Mutating an antibody Fv against an actinomycete MBL fold metallo-hydrolase

The target, an MBL fold metallo-hydrolase from Actinomycetes or possibly one domain of it: LAATGAPHAAGADDAAAVAEAAGTAGPRALVHGDVVTVGALRLDVVALRGHTPGGVALAYREPEDARAPGSVPGRVHLLTGDSLFPGGPGRTADPAAFDALMTDLETRVFERFRDDTWVYPGHGRDTTLGIERPRLARWRARGW

The starting Fv: VH: EVQLQQSGAELVRPGALVKLSCKASGFSFSDSNIHWVKQRPEQGLELIGWINIARRKAIYDPKFQDKASITADTSSNTAYLQLSSLTSEDTAVYYCAREGPYGLDYWGQGTTLTVSS VL: DIKMTQSPSSMSASLGESVTITCKASRDIGYTVSWYQQKPWKSPKTLIYYADNLYDGVPSRFSGSGSGQDYSLTISSLESDDTATYYCLQDYDILVTFGSGTKLELK

The predicted pose of the binder on its target:
């Protein structure tokens, strides 16, 4: 695996490289707060339960000394799988699972990361936390 | 096939109370959110409020907070809009609509309410 | 409260022409705009969702665009069946808000 995105960049191509690195990290049980290391890439594990019991997102943070064009020091890129999409959280089986996912999203993602944080779902369109953050009350009220 | 079948037209006097119904079929009603929308003659569409059926919680536009009551009965797959203290300004067509992932995707046929002044 | 400022309020156009209707949101709502067509005495029907996605069964002469605060609906190659009132809707907020509507008539 080429570690091409770690030093400086945060674009869609860099997100694809980070996603590829995450896919090749190998299977193991991931716990909230773990760090997955693939070459030079360090990815923080964020547990997002509710869609599946073991659901996780992976957070890549641009280096503080990033110099590449388009770099934003400290900006985060989240690979959210099926737990967070533009317009809402991922599907949950029942209201209790929905409440669990929303609580994890609020406390572990939205309270932790900046508005310029990119979100890359497992499929579909990308978004940012800044776009989605004002919609949390709507998601809680509609229940999905 | 998804359907929302609304109750028939109503002609009522000012000050009265009316309860409009919206019967759902072809989807999981208990897991759904239903919106109620008002359209006065020759006017645009206006949200009254909506209900999360699973949690039995309704949320209202402030203009309708003291006018409307939205409920649902999962045993009959029917949502209800109750309007109180009717005036001529309540003369309108009232729609129910299902909230899908991409907005209000299925609409009932509308119920015409006429408040004779 | 998110206000949707829709324009124009009415328009006339000829068969085969192209028209564009606009909505401006009072704040950045990302992409969470849908467009509805309502014919006289009928309930609204979905045309476009998430700003630019065509709803199932809607003819491709309808298209949407925009992001942030500025959105538009374009109807190309107008047909007589397109005589209707068109509404935008934001579903970004806990309460949805409609635009005031655009009445389209064919000459």
């Amino acid at each position: 695996l080429a570690a091409t995105g770690a030093p400086h960049a945060a674009g869609a191509d860099d997100a694809a490289a980070v996603a590829e690195a995450a896919g090749t990290a190998g299977p193991r049980a991931l716990v909230h707060g773990d760090v997955v290391t693939v070459g030079a890439l360090r990815l923080d594990v964020v547990a997002l339960r509710g869609h599946t019991p073991g659901g996780v997102a992976l957070a890549y943070r641009e280096p503080e000394d990033a110099r590449a064009p388009g770099s934003v020091p400290g900006r985060v890129h989240l690979l959210t799988g099926d737990s967070l999409f533009p317009g809402g959280p991922g599907r949950t089986a029942d209201p209790a699972a929905f409440d669990a996912l929303m609580t994890d999203l609020e406390t572990r993602v939205f309270e932790r990361f900046r508005d310029d944080t990119w979100v890359y779902p497992g499929h579909g369109r990308d978004t940012t936390l800044g776009i989605e953050r004002p919609r949390l009350a709507r998601w809680r009220a509609r229940g999905w | 096939e998804v359907q929302l079948q609304q109750s028939g037209a109503e002609l009522v006097r000012p000050g009265a109370l009316v309860k409009l119904s919206c019967k759902a079929s072809g989807f999981s009603f208990s897991d759904s959110n239903i919106h109620w929308v008002k359209q006065r003659p020759e006017q645009g569409l206006e949200l009254i409020g909506w209900i999360n059926i699973a949690r039995r919680k309704a949320i209202y536009d402030p203009k309708f907070q003291d006018k409307a009551s939205i409920t649902a009965d999962t045993s009959s797959n029917t949502a209800y809009l109750q309007l109180s203290s009717l005036t001529s300004e309540d003369t309108a067509v009232y729609y129910c609509a299902r909230e899908g992932p991409y907005g209000l995707d299925y609409w009932g046929q509308g119920t015409t309410l006429t408040v004779s002044s | 409260d998110i206000k949707m400022t829709q324009s124009p309020s009415s328009m006339s156009a000829s068969l085969g022409e192209s028209v564009t209707i606009t909505c401006k949101a009072s704040r950045d709502i990302g992409y969470t705009v849908s467009w509805y067509q309502q014919k006289p005495w009928k309930s609204p029907k979905t045309l476009i969702y998430y700003a630019d996605n065509l709803y199932d069964g809607v003819p491709s002469r309808f298209s949407g665009s925009g992001s942030g605060q500025d959105y538009s609906l374009t109807i190309s190659s107008l047909e007589s069946d397109d005589t209707a009132t068109y509404y935008c809707l934001q579903d970004y907020d806990i309460l949805v808000t409609f635009g005031s509507g655009t009445k389209l008539e064919l000459k």

The site centers on a helical stretch of the target from G130 to R142, which presents three arginines (R135, R138 and R142) among the nonpolar I131, P134, A137 and A141. Around it lie the loop residues P86, G87, R125, G143 and W144, and another helix bearing P95, F98 and D99. Antibody residues are labeled VH or VL and numbered sequentially along each chain; all other residues are the target's.

In the starting model, VH N33 and VH N52 hydrogen bond to the target backbone around A141 and R142, where VH W50 also packs. VL CDR3 lies against the helical stretch. Salt bridges join VH R55 to D99, VH E99 to R138, and VL D52 to R125.

Every structure and every effect described here comes from computer prediction, with nothing measured. Each mutant is built on the best design so far, called the reference, and compared with it.

Mutant 1. VH N52L+R55I with VL Y92W+V96Y sharply reduces predicted binding. The mutant has no reliable modelled placement, so only the old contacts offer clues. In CDR2, VH N52 hydrogen bonds to the backbone of A141 and R142, which a leucine side chain cannot do, and isoleucine cannot replace the VH R55 salt bridge. In CDR3, VL Y92 hydrogen bonds to the I131 backbone and packs against P134 and R135, while VL V96 just grazes R138. Larger rings there may crowd the helix, but no single mutation can be blamed. The starting design remains the reference.

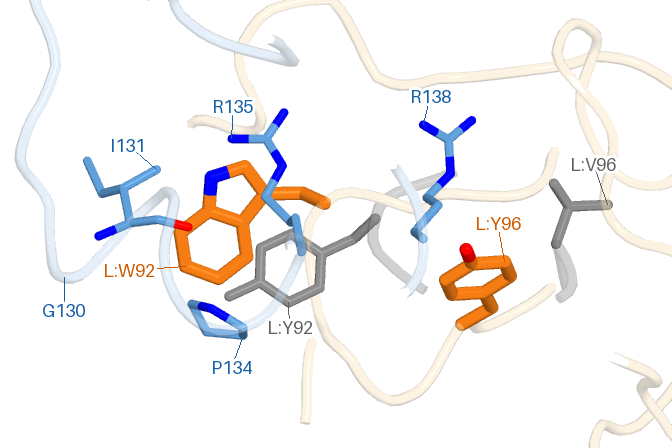
VL Y92W+V96Y near target G130, I131, P134, R135 and R138, with old side chains in gray, new ones in orange and target residues in blue. Only one of the repeated predictions is pictured each time, with dashes for its possible hydrogen bonds; only those that persist from model to model count as bonds in the text.

Mutant 2. VL Y31H leaves predicted binding essentially unchanged. This CDR1 tyrosine packs against P86 and hydrogen bonds to E132 and the G87 backbone, whereas the shorter histidine rests against R125. Elsewhere, VL D28 and VL Y92 gain packing on I131, and VL I94 loses a backbone hydrogen bond to R138. The tyrosine's contacts appear replaceable, but the mutation is not kept.

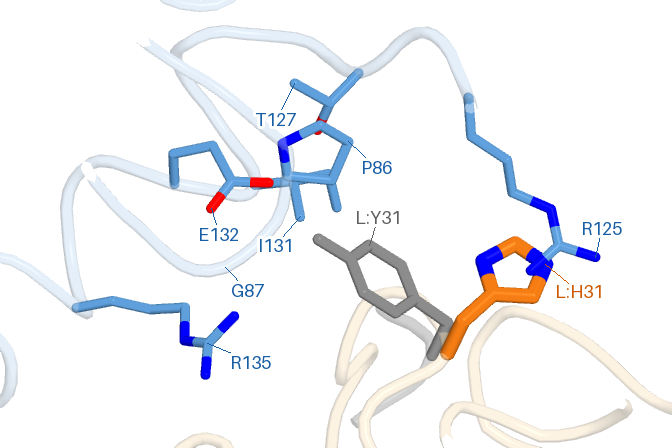
VL Y31H with target P86, G87, R125, E132 and their neighbors.

Mutant 3. VH R55I with VL D93G is predicted to be harmless, though it brings no gain. The salt bridge to D99 disappears, and the isoleucine finds no lasting partner. VL position 93 still hydrogen bonds to R138 through its backbone, which glycine can supply as well as aspartate. VL CDR1 loses the packing of VL T32 on R135 but gains backbone hydrogen bonds to that arginine and packing on P134, which may compensate. VH R55I alone therefore seems an unlikely explanation for mutant 1. The reference stays as it is.

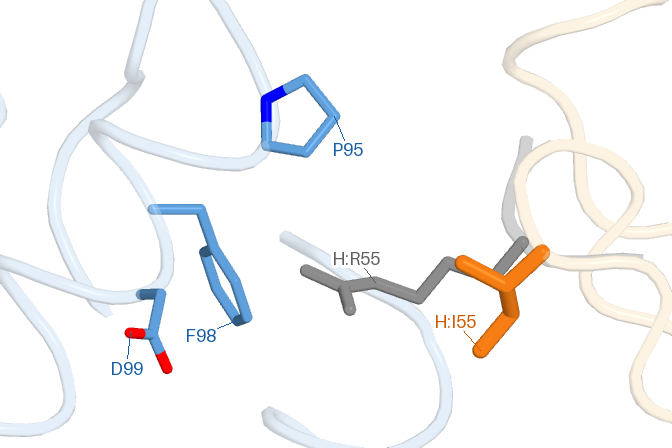
VH R55I beside target P95, F98 and D99.

Mutant 4. With VH N33G, predicted affinity falls steeply. The CDR1 asparagine hydrogen bonds to the backbone of R142 and packs against that residue. Glycine has no side chain for either job and also makes a loop more flexible. No dependable complex emerges to show which loss matters more, but this single mutation does isolate VH N33 as important. The asparagine is retained.

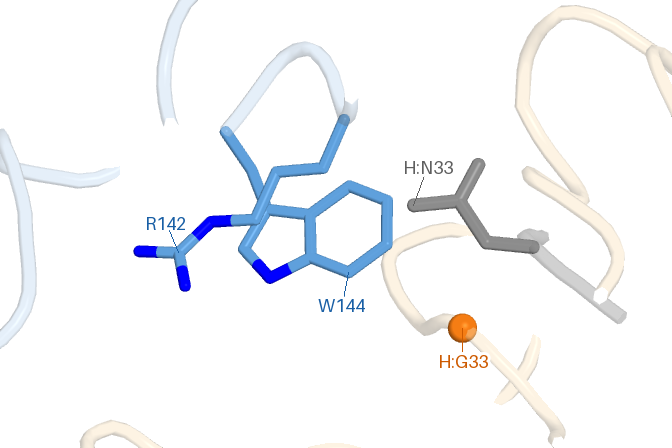
VH N33G next to target R142 and W144.

Mutant 5. VH P101D improves predicted binding. The CDR3 proline only brushes W144, while the aspartate forms a salt bridge with target R91. The packing of VH N33 also shifts from R142 to W144. A negative charge plausibly suits this arginine-rich surface, although removing the proline may also let the loop settle differently. This mutant becomes the reference.

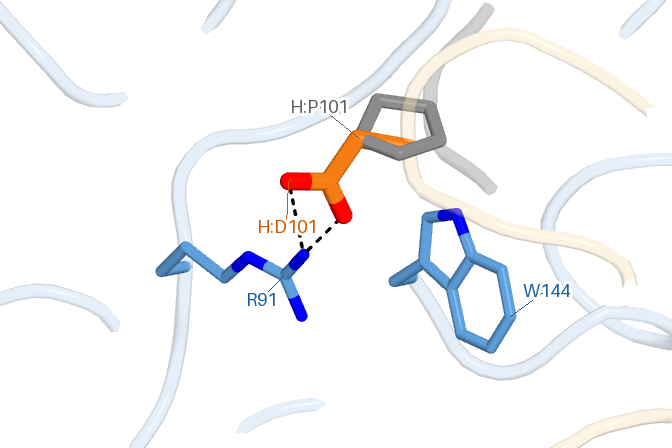
VH P101D with target R91 and W144.

Mutant 6. VH N52G+R55Y+D101N with VL D93E is predicted to be very harmful. The mutations remove the side chain that hydrogen bonds to the A141 and R142 backbone, take away the charges that pair with D99 and R91, and lengthen VL residue 93. The complex is too uncertain for new contacts to be read. Loss of VH N52 is shared with mutant 1, which makes it a suspect without proving the case. None of these mutations is carried forward.

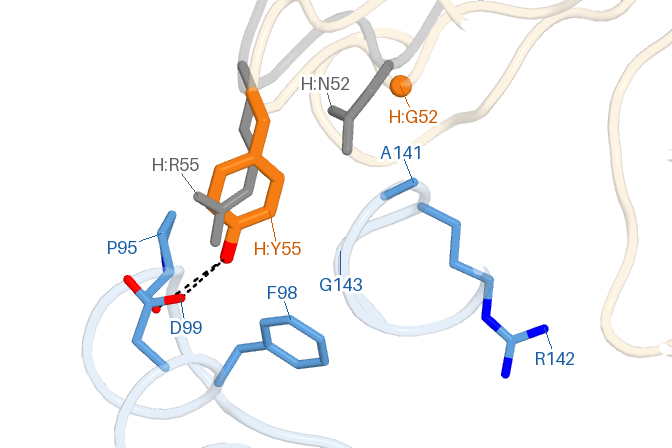
VH N52G+R55Y near target P95, F98, D99, A141, R142 and G143.

Mutant 7. VL I94L makes no appreciable difference to predicted affinity. The CDR3 isoleucine packs against R138 and A141, and leucine, the same size but differently branched, makes only light contact with them and A137. The salt bridge from VH D101 to R91 also vanishes at no evident cost, so it may not be the whole explanation for mutant 5. The reference keeps its isoleucine.

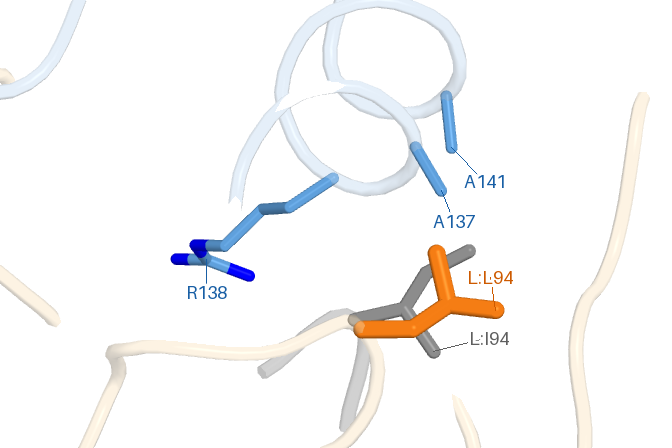
VL I94L alongside target A137, R138 and A141.

Mutant 8. Predicted affinity rises with VH K57L. The CDR2 lysine has no consistent contact with the target, whereas leucine packs against A141, and VL Y92 gains a backbone hydrogen bond to R135. Alanine's small methyl group leaves room for a nonpolar partner to come close, which probably favors leucine. Removing a positive charge near the target's arginines may help as well. This is the new reference.

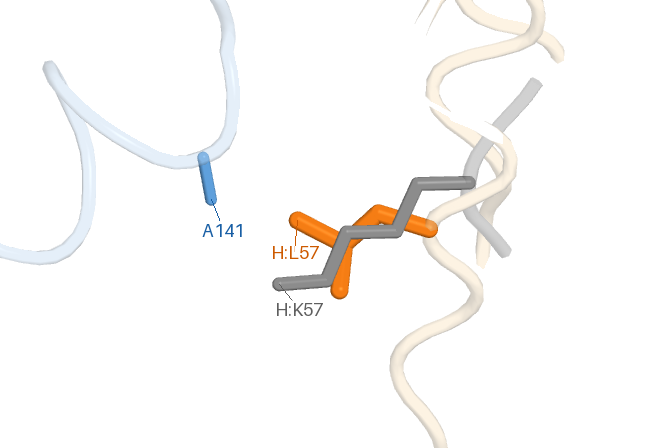
VH K57L and target A141.

Mutant 9. VL R27Y+Y31Q+T32L+D93E reduces predicted binding. In CDR1, position 27 loses its light touch on P134, and glutamine at 31 scarcely reaches R125, against which the tyrosine packs in the current reference. There are gains too: VL L32 packs against R135, and VL E93 and VL Y50 make backbone hydrogen bonds to R138 and R125, respectively. However, VL D91 loses its backbone hydrogen bond to R138. The losses may outweigh the gains, but the contacts do not identify a cause, and the set is dropped.

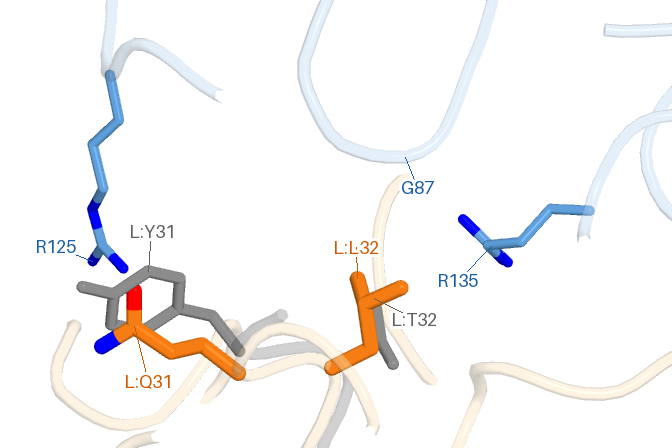
VL Y31Q+T32L with target G87, R125 and R135.

Mutant 10. After VL Y31D, predicted binding is about the same. The tyrosine's packing against R125 gives way to a salt bridge with the same residue. Charged groups must shed water to pair, so a new salt bridge need not be worth more than the contact it replaces. The reference is unchanged.

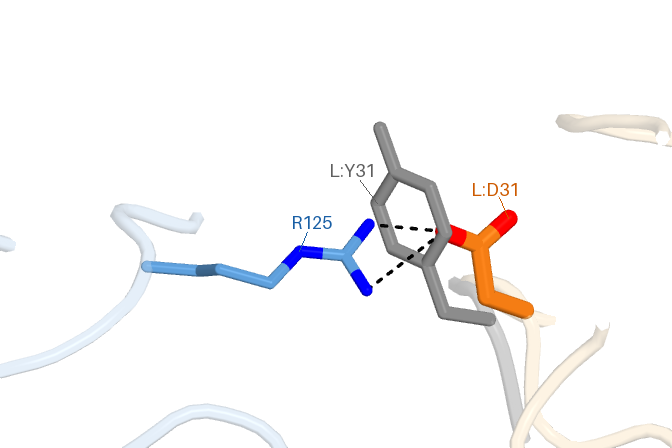
VL Y31D beside target R125.

Mutant 11. VH A54Q+Y102K with VL Y31D+I94L is predicted to be helpful. VH Q54 lightly touches P95, where alanine had no regular contact, and VH position 102 has no stable contact before or after. VL D31 again pairs with R125. VL L94 packs against A137 and makes a backbone hydrogen bond to R138, where isoleucine packed against both and A141. R135 exchanges hydrogen bonds with VL D91 and VL Y92 for new ones with VL G30 and VL T32. Each VL mutation was neutral alone, so the gain may come from the VH mutations or from the combination. All four enter the reference.

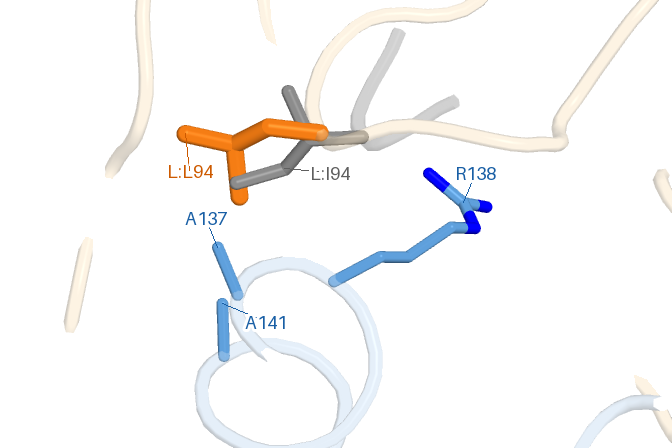
VL I94L with target A137, R138 and A141.

Mutant 12. VH N52D+D101E causes a large fall in predicted affinity, with no trustworthy model of the complex. Both mutations look conservative. However, aspartate lacks the amide NH2 with which VH N52 can donate hydrogen bonds to backbone carbonyls at A141 and R142, and its charge would repel those oxygens. VH D101 only grazes W144 in this reference, so position 52 is the likelier cause, although the longer glutamate may contribute. Both mutations are discarded.

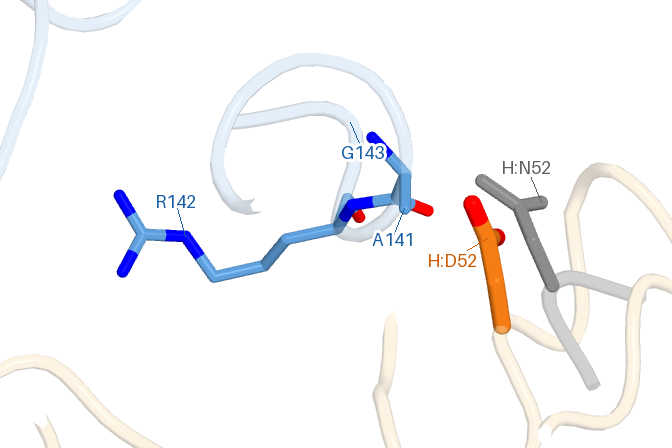
VH N52D near target A141, R142 and G143.

Mutant 13. VH I53T has a neutral predicted effect. Neither isoleucine nor threonine at this CDR2 position makes sustained contact with the target, which probably explains why a smaller, more polar side chain is tolerated right next to VH N52. The mutation is not adopted.

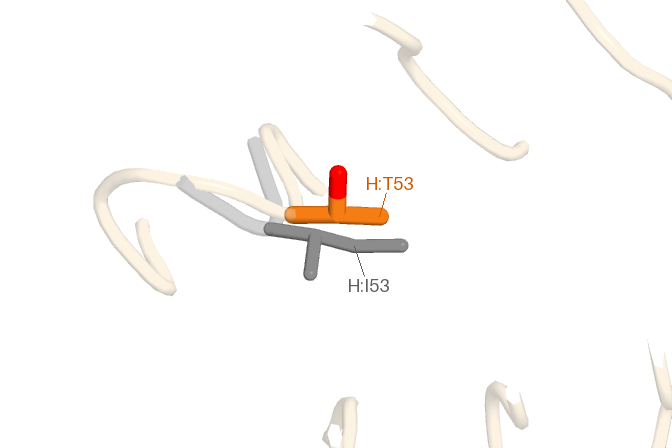
VH I53T, with no target residue close enough to be drawn.

Mutant 14. Predicted binding is improved by VH G100T with VL L95I. Threonine, like the glycine before it, only skims W144, and VL position 95 has no regular target contact in either form. The differences appear nearby in the two CDR3 loops: VH D101 now packs against W144, and VL D91 and VL L94 against R138. Meanwhile, VH E99 loses its packing on R142 and W144, and VL D93 its backbone hydrogen bond to R138. The two beta-branched side chains may act indirectly by shaping the loops, but their contributions cannot be separated. Both are kept.

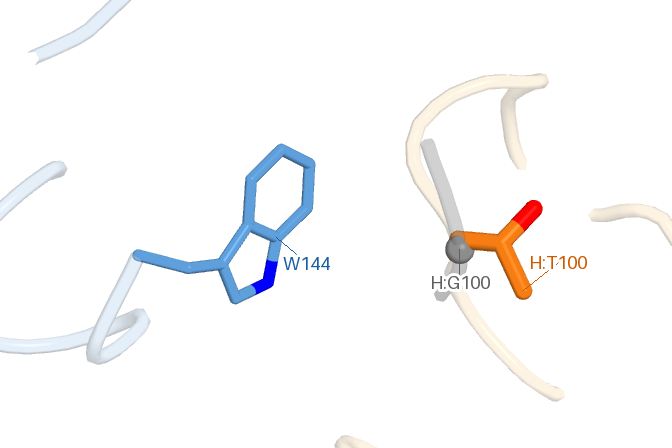
VH G100T next to target W144.

Mutant 14 is the best design overall, carrying VH A54Q+K57L+G100T+P101D+Y102K and VL Y31D+I94L+L95I. Its predicted binding is far better than that of the starting design, and its interface is modelled with confidence.

The final Fv: VH: EVQLQQSGAELVRPGALVKLSCKASGFSFSDSNIHWVKQRPEQGLELIGWINIQRRLAIYDPKFQDKASITADTSSNTAYLQLSSLTSEDTAVYYCARETDKGLDYWGQGTTLTVSS VL: DIKMTQSPSSMSASLGESVTITCKASRDIGDTVSWYQQKPWKSPKTLIYYADNLYDGVPSRFSGSGSGQDYSLTISSLESDDTATYYCLQDYDLIVTFGSGTKLELK

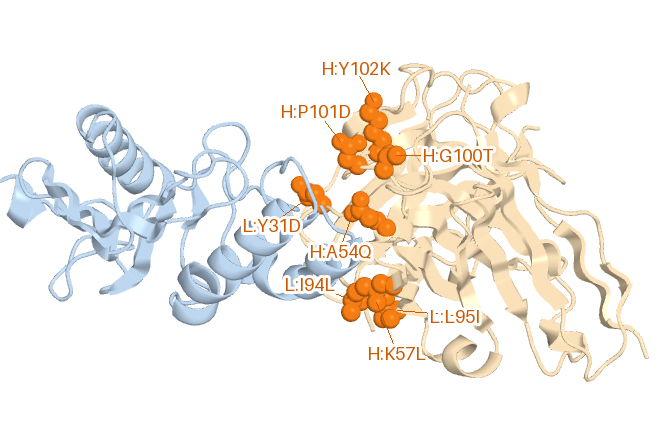
The whole final complex, with the target in pale blue, the Fv in pale orange and side chains that differ from the start as orange spheres.

Against this target, the predictions favor neutral hydrogen-bond donors facing the backbone of A141 and R142, supplied by asparagines at VH 33 and VH 52. They favor nonpolar packing along the helix: VH W50, L57 and I59 around A141, VL L94 against A137 and R138, and VL Y92 against I131, P134 and R135. Acidic side chains suit the arginines, with VH E99 and VL D91 pairing with R138, and VL D31 and D52 with R125, while VL residues 29, 30 and 32 hydrogen bond to R135. Aspartate is preferred to proline at VH 101, where it ends up against W144.

There is some predicted latitude at VH 53, VH 55, VL 31, VL 93 and VL 94, and an extra salt bridge does not guarantee a gain. The predictions argue most directly against glycine at VH 33. They also warn against replacing VH N52, even with aspartate, although that evidence comes only from combined mutations.